The target is a bacterial Stage 0 sporulation protein A homolog.

Target sequence: MKKILIVDDEKNIILTLKMYLQKSGYETQVAINGIEAIDIAQDYMPDLIFLDIVLPKMSGYLVCEALKDQVSTKNIPIIFMSAKTQREDIEKALAVGGSDYITKPFTPDQIKKILDKYLKEAI

Starting minibinder sequence: SRVDRLLRHGGTDAEVLALIEEMIDEAKERAAEGGLSREEKAAAVLNLRVLQAWHRILAEMAAQ

Predicted starting complex, target first:
């Protein structure tokens, strides 16, 4: 069973995304700040991370950089989530090692496309 | 806390759907709020419609 880490401190995002992923057959864990995200990623070893850029204690850019600097976690696909839509913000997310970028608010269909792209459904 | 545990580990389908319904009610109030700029109102309406789309698919998945 594929494992997904959700890194966000917004309740509506956590509730909707967590339930959707669980009903879709994935294990999930939640981190609500950047420091927690690094600790959980190292222990949980998710197959995919959804990562908000704006987080308490540590920005999502720094979280991504920290995970990419470690051999054990550097190959985990990181999908940024943000309300920011400027091309410069998207380019920075990819430059720090992000695999993809989705804008808030996002729909169930946008999440399904990410899952299909990075995690083929397990049989 | 109980809220923190629910967010981290999830709850029953009914608990999660009820919380999403509360968020939809709040988003309806925000979209109907006076004094919003045209852009603020458009963003509030979009947020409401996206929450409603999430509620619809999650309710369908819970019923299966």
């Amino acid at each position: 069973m594929k494992k997904i880490l959700i890194v966000d401190d917004e309740k509506n995002i956590i509730l909707t995304l967590k339930m959707y992923l669980q009903k879709s057959g994935y294990e999930t864990q939640v981190a609500i700040n950047g420091i927690e995200a690094i600790d959980i990623a190292q222990d949980y070893m998710p197959d995919l991370i959804f990562l908000d850029i704006v987080l308490p204690k540590m920005s999502g850019y720094l979280v991504c950089e920290a995970l990419k600097d470690q051999v054990s976690t550097k190959n985990i696909p990181i999908i940024f989530m943000s309300a920011k839509t400027q091309r410069e913000d998207i380019e920075k997310a990819l430059a720090v090692g992000g695999s993809d970028y989705i804008t808030k608010p996002f729909t169930p269909d946008q999440i399904k496309k990410i899952l299909d792209k990075y995690l083929k459904e397990a049989i | 806390s109980r809220v923190d545990r629910l967010l981290r580990h999830g709850g029953t389908d009914a608990e999660v759907l009820a919380l999403i319904e509360e968020m939809i009610d709040e988003a309806k109030e925000r979209a109907a709020e006076g004094g919003l700029s045209r852009e603020e109102k458009a963003a509030a309406v979009l947020n409401l419609r996206v929450l409603q789309a999430w509620h619809r698919i999650l309710a369908e998945m819970a019923a299966q």

All structures and binding changes described here are computed predictions, not measurements.

Round 1 tries W54V on the starting design, and following this mutation, predicted binding to the target is reduced. In the binder's third helix, W54 lies against target T16, Y20, F106, T107, P108 and I111 and hydrogen-bonds to the backbone of F106. Valine reaches only target N12 and has no side-chain donor to make that bond. Other contacts shift too, with binder V50 leaving target P105. The large indole probably helps seat the whole binder, and the starting design remains the current lead.

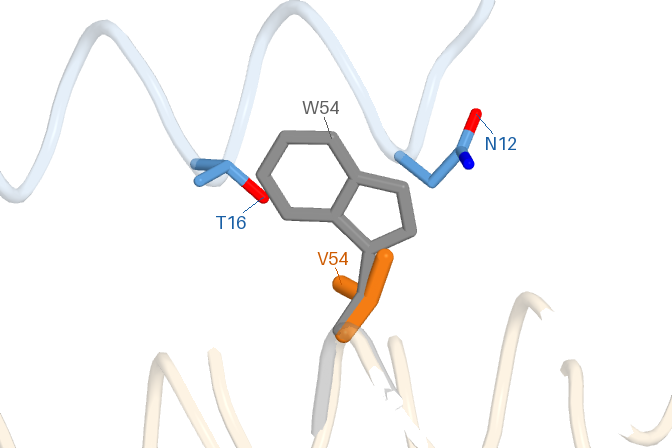
W54V beside target N12 and T16, with the old binder laid onto the new pose, the old side chain in gray, the new one in orange and target residues in blue. Here and below, any dashes link polar atoms that lie close in one sampled model; some don't hold up in repeat predictions, and the text doesn't count them.

Round 2 makes I57V, also in the third helix, and the predicted effect on binding is favorable. Isoleucine touches target P108, while valine keeps that contact and adds target Y20. Both are branched and hydrophobic, but valine is one carbon smaller and may settle more easily between the proline and tyrosine rings. The I57V variant becomes the current lead.

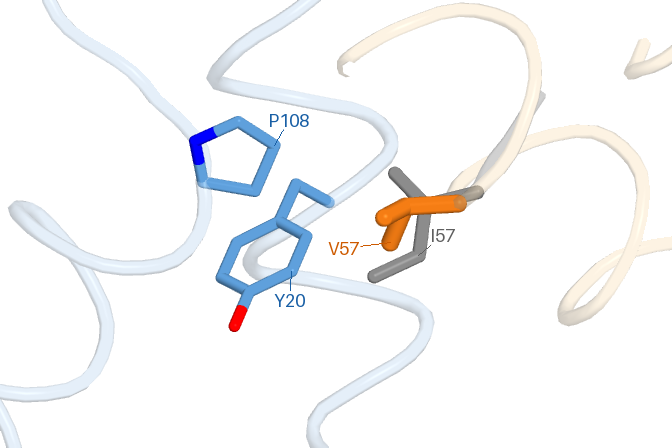
I57V with target Y20 and P108.

In round 3, L7E makes for an essentially unchanged binder in the predictions. L7, in the binder's first helix, rests on target K11, I14 and L15. Glutamate stays against K11 and I14 but loses L15, while binder V3 picks up target K11. The glutamate's methylene groups may replace some of the leucine's packing, and the nearby lysine may make its charge tolerable, although no salt bridge appears. The mutation is not kept.

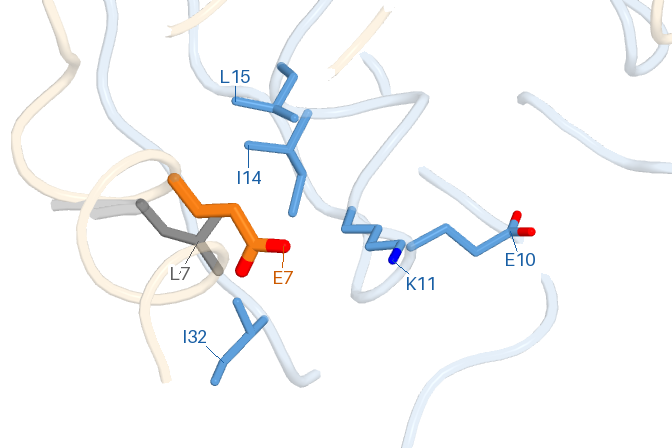
L7E among target E10, K11, I14, L15 and I32.

If the binder undergoes L58A, as in round 4, its complex with the target is expected to form less readily. From the third helix, L58 spans target T16, M19 and Y20, whereas alanine touches M19 alone. A methyl group is probably too small to cover this largely nonpolar stretch of the target helix. The current lead keeps its leucine.

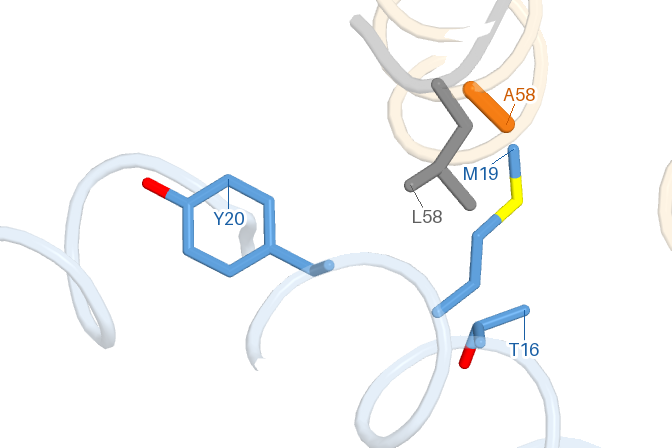
L58A facing target T16, M19 and Y20.

Upon D13V/L46S in round 5, the modelled complex forms about as readily as before. In the binder's second helix, V13 retains the aspartate's contact with target M19 but gives up its salt bridge to target K23. In the third, S46 loses the leucine's contact with target P105 and finds no lasting replacement. Meanwhile, binder V3 meets target K11, binder D4 forms a salt bridge with that lysine, and the backbone of binder L7 hydrogen-bonds to target K18. These gains may offset the losses, or the lost contacts may matter little. Neither mutation is carried forward.

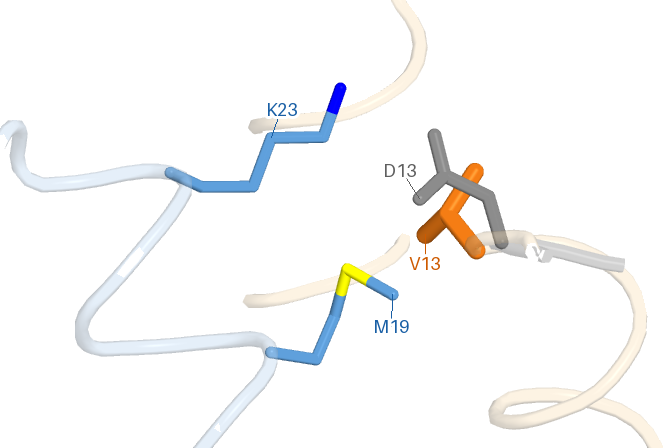
D13V near target M19 and K23.

Round 6 tests L46P/M61E, and this variant's predicted affinity sinks far below that of the current lead. Both positions are in the binder's third helix. P46 no longer holds target P105, and E61 keeps the methionine's contact with target K23, without a salt bridge, but loses target Y20. Since round 5 tolerates losing the P105 contact at position 46, that loss alone seems an unlikely cause. Proline may disturb the helix, and glutamate may be a poor partner for the tyrosine ring, but the pair does not separate these effects. Both are dropped.

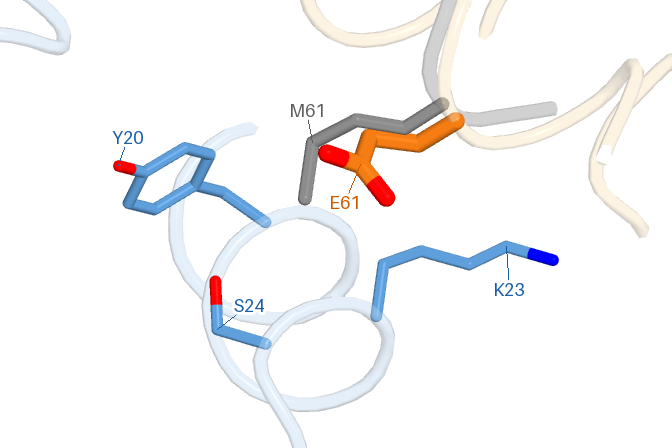
M61E with target Y20, K23 and S24.

Following A53W in round 7, computed binding is essentially unaltered. A53, in the binder's third helix, only grazes target P108, while tryptophan lies across target T107, P108 and D109. Elsewhere, binder R8, L17 and M23 gain contacts with target I32, M19 and L15, respectively. The contacts do not explain why this wider coverage brings no benefit. Alanine stays.

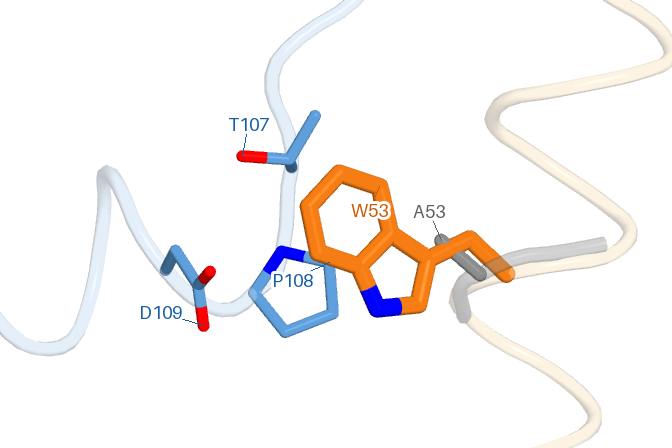
A53W alongside target T107, P108 and D109.

Round 8 combines L7E/W54Y, and the prediction for binding is strongly unfavorable. Binder Y54 preserves the hydrogen bond to the target F106 backbone and the contacts with Y20, T107 and P108. It also touches target T16, but no longer packs against F106 or I111. Binder E7 trades its packing on target K11, I14 and L15 for a hydrogen bond from its backbone to K18, and binder L58 moves off target Y20. Because L7E alone is neutral, suspicion falls on the smaller ring at position 54, though E7 sits differently here and the mutations may compound each other. The current lead stands.

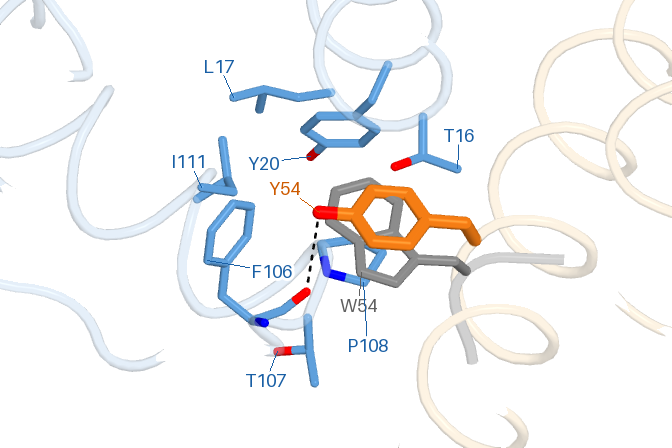
W54Y among target T16, L17, Y20, F106, T107, P108 and I111.

In round 9, L58D makes for a far worse predicted binder. Aspartate still touches target M19 and gains a hydrogen bond to the backbone of target Y20, but the leucine's packing against T16 and Y20 is gone. Stripping water from a carboxylate at this nonpolar site probably costs more than the new bond and the contacts gained elsewhere return. Together with L58A, this suggests that binder position 58 needs both hydrophobicity and reach. L58D is set aside.

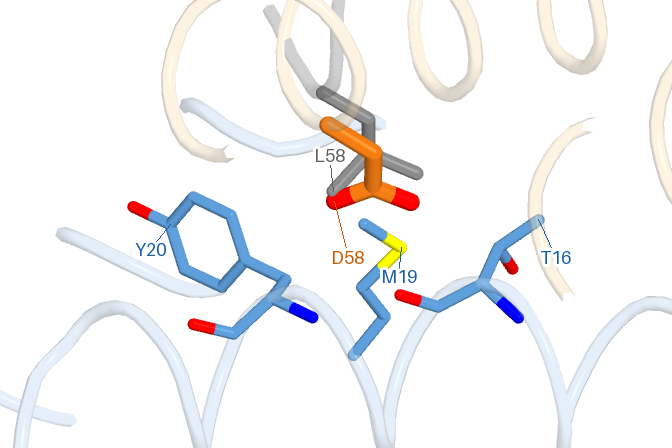
L58D with target T16, M19 and Y20.

If the binder takes on W54R, as in round 10, the complex is predicted to form much less readily. The variant cannot be placed reliably on the target, so there are no new contacts to interpret. A flexible, charged arginine is presumably a poor substitute for a broad ring among target Y20, F106, P108 and I111. The current lead retains W54.

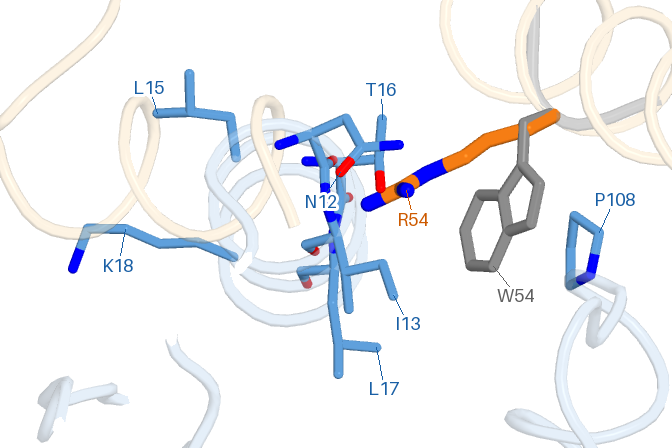
W54R, with the variant laid onto the earlier design's pose, near target residues including N12, T16, L17 and P108.

Upon M23F in round 11, the modelled complex forms more readily. M23, in the binder's second helix, touches only target N12, whereas phenylalanine extends over target K11, N12 and L15. Its rigid, flat ring plausibly suits the leucine and the aliphatic stem of the lysine. Binder V3, R8 and L17 also gain contacts with target K11, I32 and M19, respectively, but each of these appears in variants that do not improve, so the ring's own packing is the likelier explanation. M23F joins I57V in the current lead.

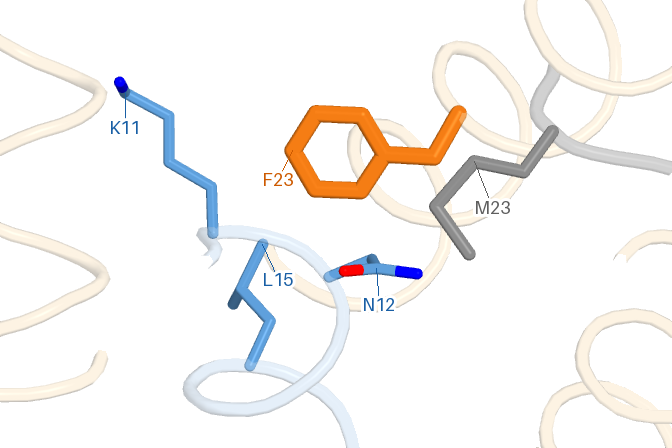
M23F beside target K11, N12 and L15.

Round 12 tests L7I/L19Q, and this variant's predicted affinity rises above that of the current lead. Binder I7 keeps target K11, I14 and L15, adds V30 on a target strand, and hydrogen-bonds through its backbone to target K18. Binder D4 also gains a salt bridge with target K11. In the second helix, Q19 rests on target L15 just as leucine does. The visible gains cluster in the first helix, where isoleucine's different branching may fit better, but neither mutation is tested alone and the credit belongs to the pair. Both enter the current lead.

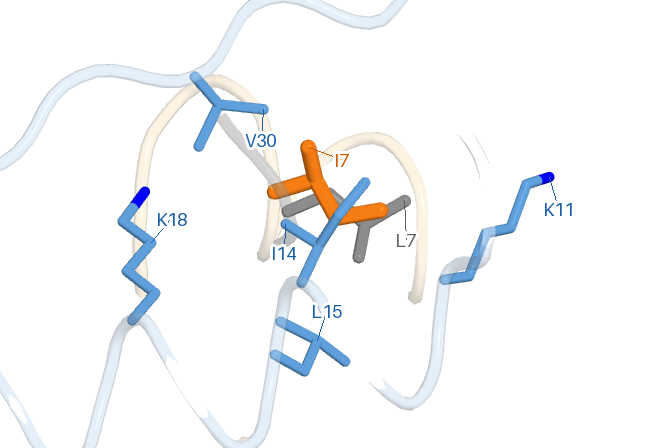
L7I among target K11, I14, L15, K18 and V30.

Following I20V in round 13, predicted binding stays about the same. Either side chain reaches target T16 from the binder's second helix, so the extra carbon of isoleucine seems dispensable. Binder V50 gains target T107 and binder W54 gains target L17, with no evident benefit. The current lead keeps I20.

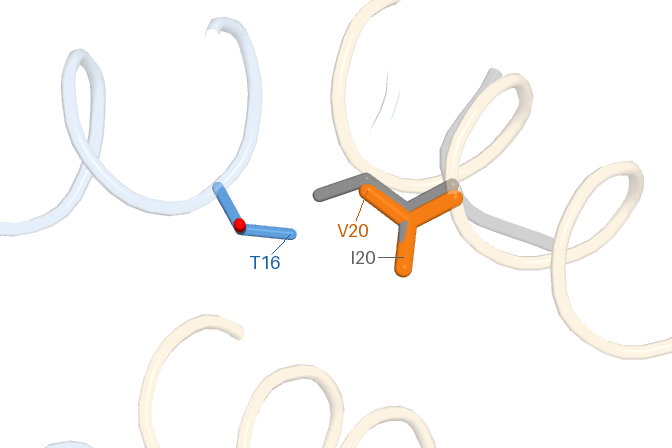
I20V next to target T16.

Round 14 makes V50T, with no appreciable effect on computed binding. Threonine has nearly the shape of valine and maintains the third helix's contact with P105 in a target loop, which may be why its hydroxyl is tolerated. The backbone hydrogen bond from binder I7 to target K18 disappears, suggesting that this bond is not essential. V50T is not adopted.

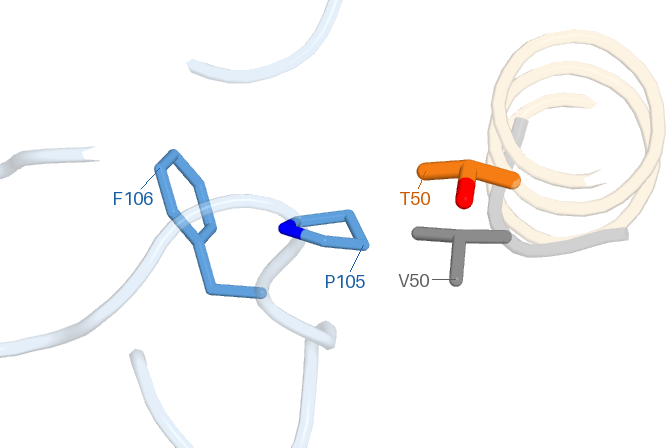
V50T with target P105 and F106.

In round 15, L58Y/M61I makes for a worse binder in the predictions. Binder Y58 touches target M19 and K23 but loses the leucine's hold on T16 and Y20, while binder I61 keeps the methionine's partners, target Y20 and K23. Despite some gains elsewhere, binder I7 loses target V30 and K18, and binder R8 loses target I32. Tyrosine may be too bulky for the leucine's place and so shift the binder. That would fit the other results at position 58, although M61I could contribute. Neither is kept.

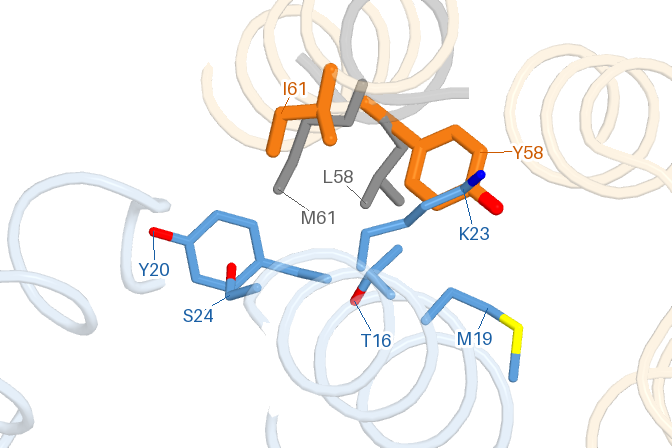
L58Y/M61I facing target T16, M19, Y20, K23 and S24.

If the binder undergoes R8Y/F23M, as in round 16, the complex is expected to form less readily. R8, in the binder's first helix, lies against target I32 and forms a salt bridge with target E36, while the uncharged tyrosine merely brushes I32. Binder M23 falls back to target N12, giving up K11 and L15. Undoing round 11 probably accounts for some of the decline, and the separate cost of losing the salt bridge is unknown. Both mutations are discarded.

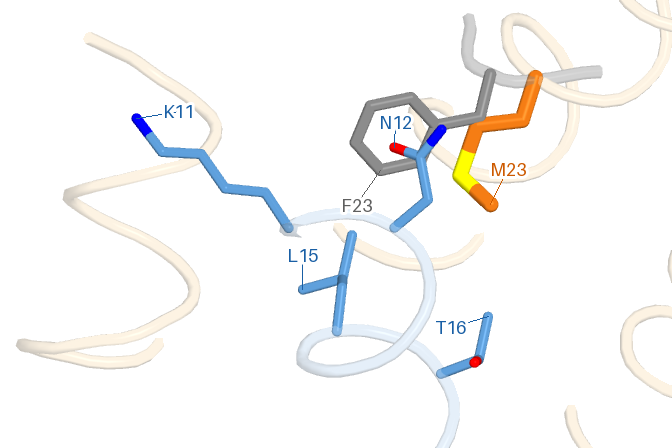
F23M near target K11, N12, L15 and T16.

The best design overall is the round 12 variant, which carries L7I/L19Q/M23F/I57V. It is predicted to bind far better than the starting design, and its interface is modelled with confidence.

Final sequence: SRVDRLIRHGGTDAEVLAQIEEFIDEAKERAAEGGLSREEKAAAVLNLRVLQAWHRVLAEMAAQ

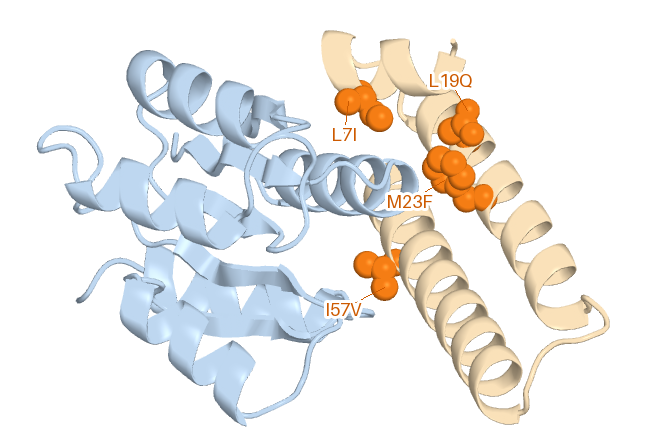
The whole final complex, with the target in pale blue, the binder in pale orange and the side chains that differ from the start as orange spheres.

The predictions favor a binder that lays well-fitted hydrophobic side chains along the target helix from K11 to K23 and against the neighboring stretch from P105 to I111. Binder positions 54 and 58 carry this interface most clearly. Position 54 favors tryptophan, which bridges both target segments and hydrogen-bonds to the F106 backbone, and position 58 favors leucine across target T16, M19 and Y20. Around them, the preferred binder residues are phenylalanine at 23, valine at 57, and I7 together with Q19. Binder R8 and M61 are sensible to retain for their contacts with target E36 and Y20, respectively, though the evidence for each comes from paired mutations.

Binder positions 20 and 50 accept conservative replacements, and extra bulk at 53 brings no predicted gain. The predictions argue against small or charged side chains at 54 and 58. With less certainty about the individual mutations, they also discourage tyrosine at either position, proline at 46 and glutamate at 61.